An exposed phenylalanine, set on a helix among serines and flanked by glycine-rich loops, marks the binding site on this bacterial phage tail collar domain-containing protein. The binder is a 68-residue miniprotein with three helices. All structures and binding outcomes here are computed, and none has been checked by experiment.

Target sequence: MDPFIGQIQPFGFNFAPRGWAKCDGQLIAISSNSALFSLLGTTFGGDGRTSFGLPDLRGRSIVHIGHGPGLSSINWGERGGTEQLYVTPANMPSHSHALVNGVANVDVYTTNNNNPTQESDNGTNTLGTSGSMPDIYRENPTTADKLGGVNISGATTATGGNIPIQSRNPFLGINVCIAEFGIFPSRS

Starting binder sequence: SLELDPAGIEDFRDDVDAMTKEEARSFLELVQGSYEYNKKYGDPKSKSNQYILLYAQEFIKIIEEKLQ

Structure prediction before any mutation:
């Protein structure tokens, strides 16, 4: 059965039969395919003066053109999609990590062997007395009798490899061609 | 002033000459549809769109001559 001119069809063999061309996005001369040009125009490429382009289906899925309800519009000859996806800060789910069982220990050492001073001097002194210890400890503390807080600052280390996610489903490559010649299509 | 490729016009004329009148009537509707599509949605300042419209006008004329 003769094809319609401009018909796109898959074939089981790996060559374009006579009267067909592979959908490889090639430019062809209007002078040799003017009827096909009258149907396609430059939808798939070309300058429209001496040449026009065929569809390029290499590595691409076919999608019906138009606007389905609740879906984005697809224009005739439009290309889209990506073979890979990247997780970026913009598309990463928000999350956080709690510090579980975090503890800060503050050791306070004392001595009664050396003369006291009133202030720290760059690590050469500590709490202590001059042989007689003032009463600086109190019995029976409550939770309100604690020393002031400890500030902890810093960041966790980074993890993750920045490897793209492959976005292509399992596929089977089949030869797809367009009829350069054939029956002229009709409406209805 | 855009200049069409005469070889493209004559290639189309050869195709139309090989049609029956029934085939030519059917194809006329498709070429008219292609013209209207490109007129409506094409960029009027694009030279390639201007060529498409000019070719379509000549192609329509050729088919109409066949149908006389």
């Amino acid at each position: 059965m003769d094809p319609f001119i401009g018909q796109i069809q898959p074939f089981g063999f790996n060559f374009a039969p006579r009267g067909w061309a592979k959908c490889d996005g090639q430019l062809i001369a209007i002078s040799s395919n003017s009827a096909l040009f009258s149907l396609l125009g430059t939808t798939f490429g070309g300058d429209g003066r001496t040449s026009f382009g065929l569809p390029d289906l290499r590595g691409r899925s076919i999608v019906h053109i138009g606007h389905g309800p609740g879906l984005s519009s697809i224009n005739w000859g439009e290309r889209g999609g990506t073979e890979q996806l990247y997780v970026t800060p913009a598309n990463m789910p928000s999350h956080s990590h709690a510090l579980v069982n975090g503890v800060a220990n503050v050791d306070v050492y004392t001595t009664n062997n050396n003369n006291p001073t009133q202030e720290s001097d760059n690590g050469t002194n500590t709490l202590g007395t001059s042989g007689s210890m003032p009463d600086i400890y109190r019995e029976n503390p409550t939770t309100a009798d604690k020393l002031g807080g400890v500030n902890i600052s810093g960041a966790t280390t980074a993890t993750g490899g920045n490897i793209p996610i492959q976005s292509r489903n399992p596929f089977l490559g089949i030869n797809v061609c367009i009829a350069e010649f054939g029956i002229f299509p009709s409406r209805s | 002033s855009l200049e069409l490729d005469p070889a493209g016009i004559e290639d189309f004329r050869d195709d139309v000459d090989a049609m029956t009148k029934e085939e030519a009537r059917s194809f006329l509707e498709l070429v008219q549809g292609s013209y209207e599509y490109n007129k409506k949605y094409g960029d009027p300042k694009s030279k390639s769109n201007q060529y498409i419209l000019l070719y379509a006008q000549e192609f329509i004329k050729i088919i109409e001559e066949k149908l006389q």

In the starting design, the binder's first helix places Asp11 and Phe12 against target Ser34 and its neighbors. The second helix reaches target Ser38, Leu39, Trp76 and the C-terminal tail. The third covers that exposed phenylalanine, target Phe37, and the loop running from Gly41 to Arg49. All mutations are in the binder, and each variant is built on, and compared with, the best design so far.

Y51E, in the third helix, gives a large predicted loss. Binder Tyr51 lies against target Gly48 and Arg49, whereas the glutamate variant cannot be placed reliably on the target. A negative charge beside an arginine looks attractive, but it apparently cannot replace a flat ring resting on the loop.

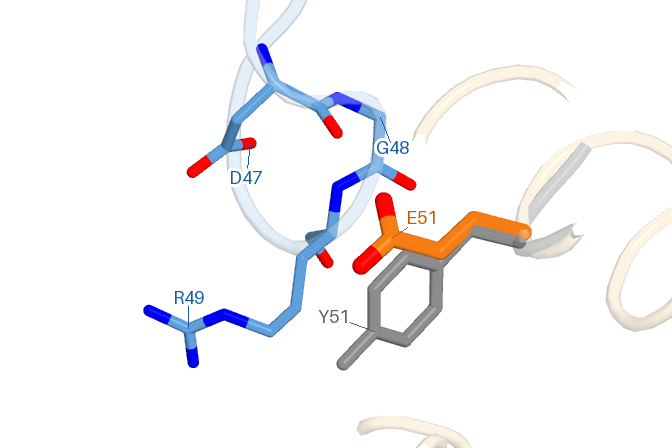
Y51E is overlaid on the earlier design's pose beside target Asp47, Gly48 and Arg49, with the old side chain gray, the new one orange and target residues blue. Each close-up shows one of several predicted models, with close polar atoms joined by dashes; some don't hold up in repeat predictions, and the text doesn't count them.

E29Y, in the second helix, is computed to be favorable. Both glutamate and tyrosine only graze target Arg187, so the contacts do not explain the gain. Tyr29 is carried forward in the best design so far.

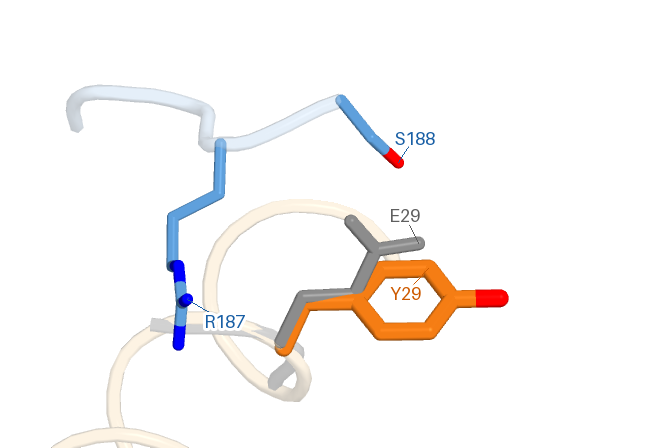
E29Y is shown with target Arg187 and Ser188.

With S26V, one turn earlier in that helix, computed binding goes down sharply. Valine meets target Ser186 just as serine does, and binder Tyr51 even gains a hydrogen bond to target Arg49. The contacts show no clear cause, though a larger, more hydrophobic side chain may fit poorly against the polar tail.

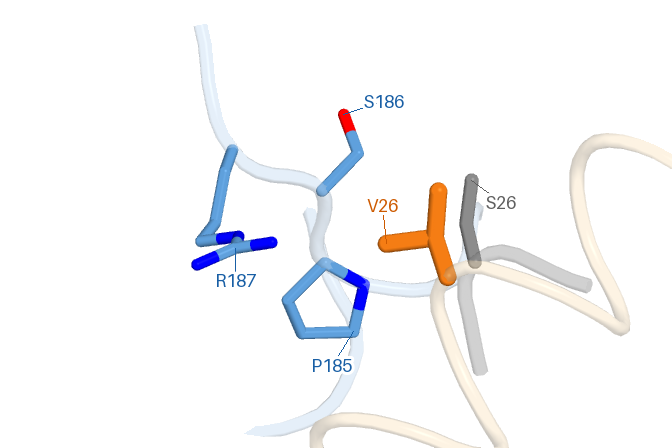
S26V is shown with target Pro185, Ser186 and Arg187.

The Y55F variant is expected to be a much weaker binder. In the third helix, Tyr55 nestles against target Ile30, Phe37 and Arg49 and forms a hydrogen bond to the Arg49 backbone. Phenylalanine lacks only the hydroxyl, yet no dependable complex emerges, which suggests that this bond anchors the ring to the loop.

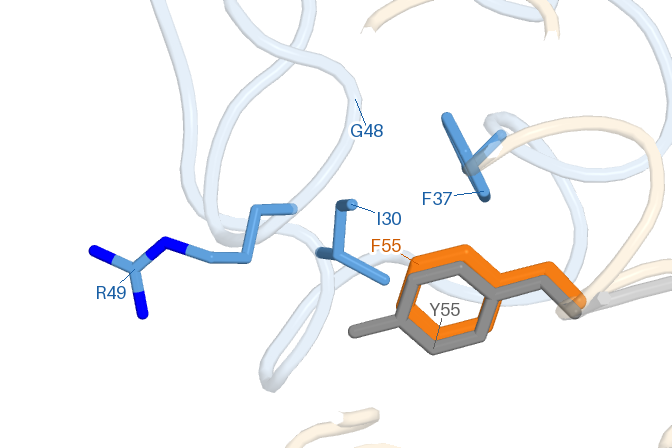
Y55F is overlaid on the earlier pose among target Ile30, Phe37, Gly48 and Arg49.

A7H, near the start of the first helix, is computed to be strongly unfavorable. Alanine and histidine each just brush target Ser31, and the contacts leave the loss unexplained. The hydrogen bond from binder Tyr51 to target Arg49 appears here too, showing that an extra bond need not mean a better design.

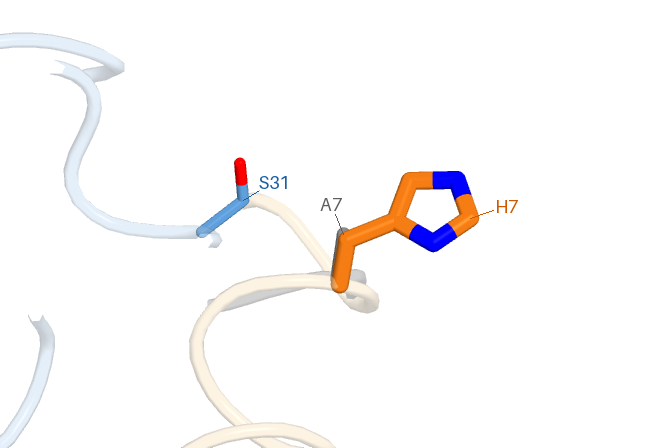
A7H is shown beside target Ser31.

F12I brings a large predicted loss. Phe12, in the first helix, covers target Ser34 and Ala35, and its backbone forms a hydrogen bond to Ser34. With isoleucine, the binder's placement becomes uncertain. A broad ring probably lies over these small residues better than a side chain that branches close to the backbone.

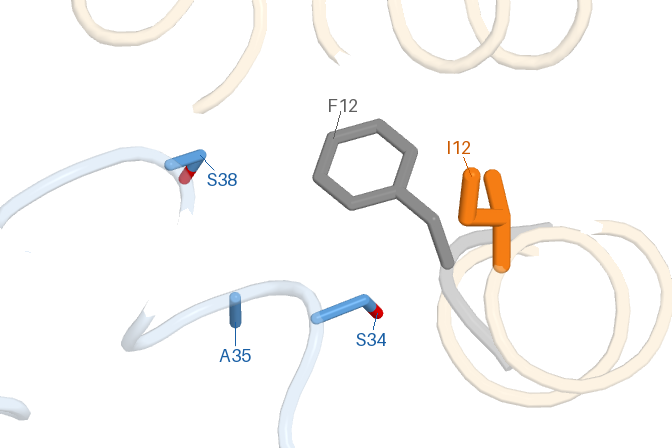
F12I is shown with target Ser34, Ala35 and Ser38.

Computed binding falls steeply with F59M, in the third helix. Binder Phe59 rests against target Phe37 and Ser38, but the methionine variant finds no well-defined position. Methionine is also hydrophobic, so the rigid aromatic shape seems to matter here.

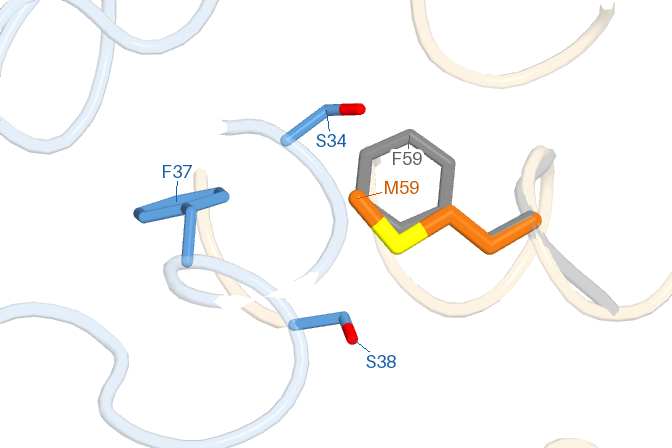
F59M is overlaid on the earlier pose near target Ser34, Phe37 and Ser38.

S26Y is expected to make a far weaker binder. The original serine sits against target Ser186, and with tyrosine there is no trustworthy model of the complex. Valine and tyrosine differ greatly in shape, but both are larger than serine, so limited room beside the target's tail could account for both results.

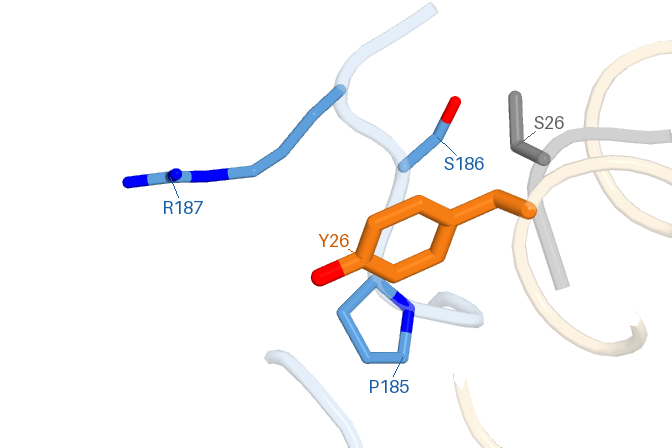
S26Y is shown with target Pro185, Ser186 and Arg187.

Y51H+I52L gives a predicted loss. Binder His51 keeps the tyrosine's contacts with target Gly48 and Arg49. Binder Leu52 still reaches target Phe37 and Gly41 but loses the isoleucine's contact with Thr42. The smaller ring, the altered branching or both could be responsible, since the mutations come together. Neither is kept.

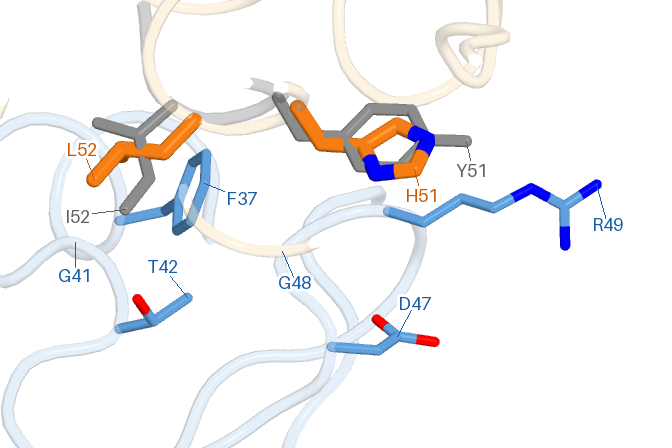
Y51H+I52L is shown with target Phe37, Gly41, Thr42, Asp47, Gly48 and Arg49.

F59I is computed to be highly unfavorable. The ring that meets target Phe37 and Ser38 is removed, and the binder again has no reliable placement. Neither flexible methionine nor branched isoleucine substitutes for it, strengthening the inference that this position needs an aromatic face.

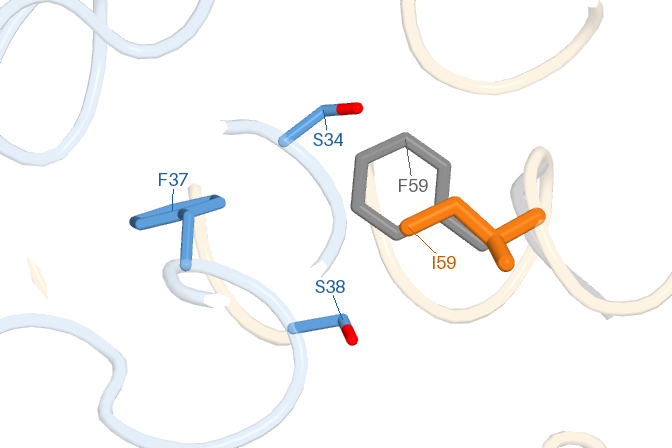
F59I is overlaid on the earlier pose near target Ser34, Phe37 and Ser38.

With D14R+S48A, computed binding goes up. In the first helix, Asp14 has no lasting contact with the target, while Arg14 lightly touches target Ser31. In the third, Ser48 lies against target Thr42 and Asp47, while Ala48 skims these along with Gly46 and Gly48. Such faint contacts explain little. Both new residues generally favor helices more than those they replace, which may help, but neither mutation can be credited alone. Both join Tyr29 in the best design so far.

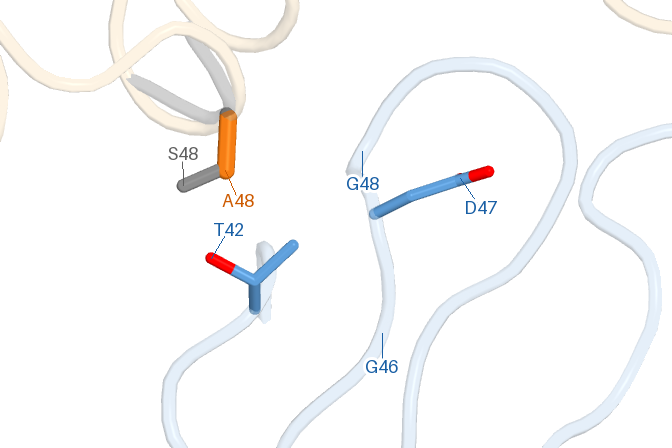
S48A is shown with target Thr42, Gly46, Asp47 and Gly48.

Y51E, made on this updated design, produces a large predicted loss. As before, replacing the ring that lies on target Gly48 and Arg49 leaves the complex poorly defined. The mutations adopted in the meantime do not appear to relax the need for binder Tyr51.

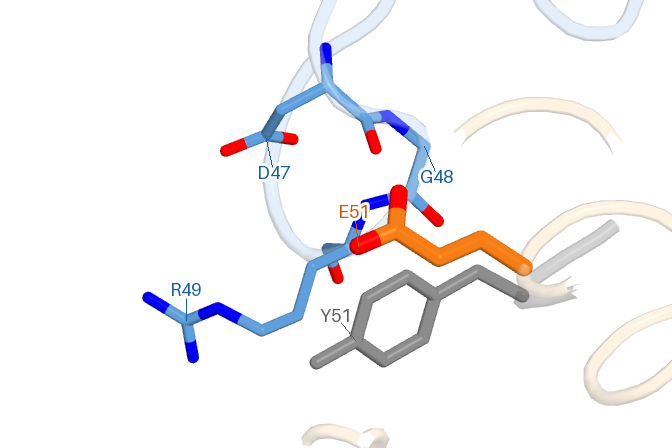
Y51E is overlaid on the earlier pose beside target Asp47, Gly48 and Arg49.

The Y51Q variant is expected to be a much weaker binder. It too gives up the ring against target Gly48 and Arg49 and cannot be positioned with confidence. Because glutamine is neutral, charge alone is unlikely to explain the glutamate results. Loss of the aromatic surface fits both substitutions, and is consistent with the milder decline of the variant containing His51.

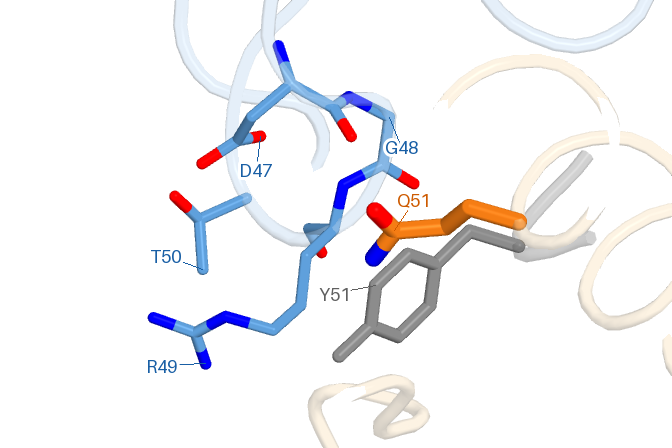
Y51Q is overlaid on the earlier pose beside target Asp47, Gly48, Arg49 and Thr50.

I52F yields a predicted gain. Binder Ile52 contacts target Phe37, Gly41 and Thr42, whereas Phe52 keeps the first two and exchanges Thr42 for Ser38. Nearby, binder Ala48 settles against target Asp47. The Leu52 variant also loses Thr42 but gains nothing in return, so the benefit plausibly comes from a ring that spans Phe37, Ser38 and the open surface over the glycine. Phe52 is carried forward.

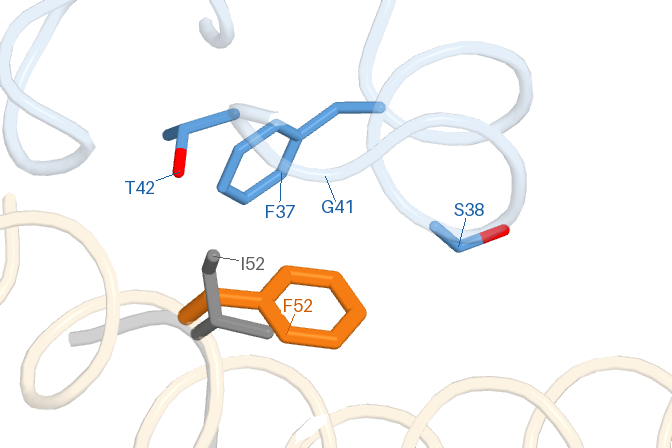
I52F is shown with target Phe37, Ser38, Gly41 and Thr42.

D11Y, in the first helix, is computed to be unfavorable. Binder Asp11 touches target Ser31, Ser32 and Ser34 and forms hydrogen bonds to both the backbone and side chain of Ser34. Tyrosine retains Ser31 and Ser32 but bonds to the Ser32 backbone instead. Target Ser34 picks up a hydrogen bond from the backbone of binder Gly8 and a contact with binder Phe59, yet these apparently do not make up for the compact carboxylate. Asp11 stays.

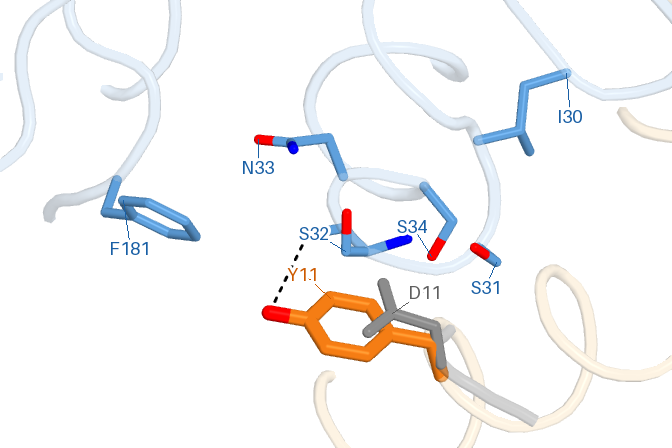
D11Y is shown with target Ile30, Ser31, Ser32, Asn33, Ser34 and Phe181.

The best design overall carries D14R+E29Y+S48A+I52F. It is expected to be a much stronger binder than the starting design, and its interface is predicted with confidence.

Final binder sequence: SLELDPAGIEDFRRDVDAMTKEEARSFLYLVQGSYEYNKKYGDPKSKANQYFLLYAQEFIKIIEEKLQ

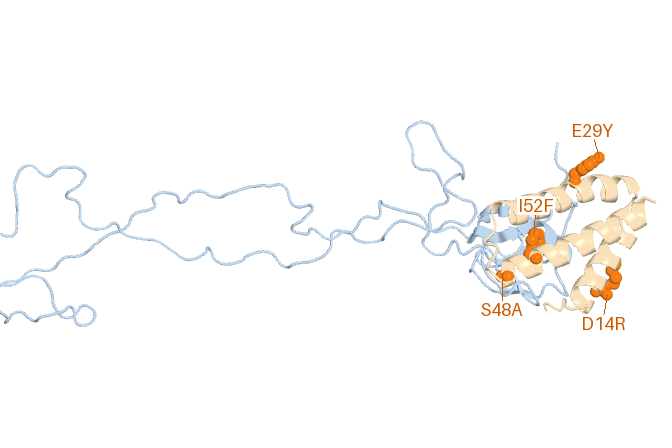
The whole final complex is shown with the target pale blue, the binder pale orange and the side chains changed by D14R+E29Y+S48A+I52F as orange spheres.

The predictions favor a binder that presents an aromatic face to target Phe37 and the adjoining loop. On the third helix, this means Phe52 and Phe59 against target Phe37 and Ser38, Tyr51 over target Gly48 and Arg49, and Tyr55 with its hydroxyl bonded to the target's Arg49 backbone. On the first helix, they favor Asp11 as a hydrogen-bond partner for target Ser34, with the ring of binder Phe12 alongside.

Near the target's tail, the preferred binder residues are a small serine at position 26 and a tyrosine at 29, whose backbone bonds to target Arg187 in the final model. Binder Arg14 and Ala48 are favored as a pair. Binder Met19, Phe27, Leu30, Ser34 and Tyr37 also contact the target, but no variant tests them.

The predictions argue against replacing the rings at binder positions 12, 51 and 59 with nonaromatic side chains, removing the hydroxyl at 55, trading the carboxylate at 11 for a bulky ring, or enlarging the small residues at 7 and 26.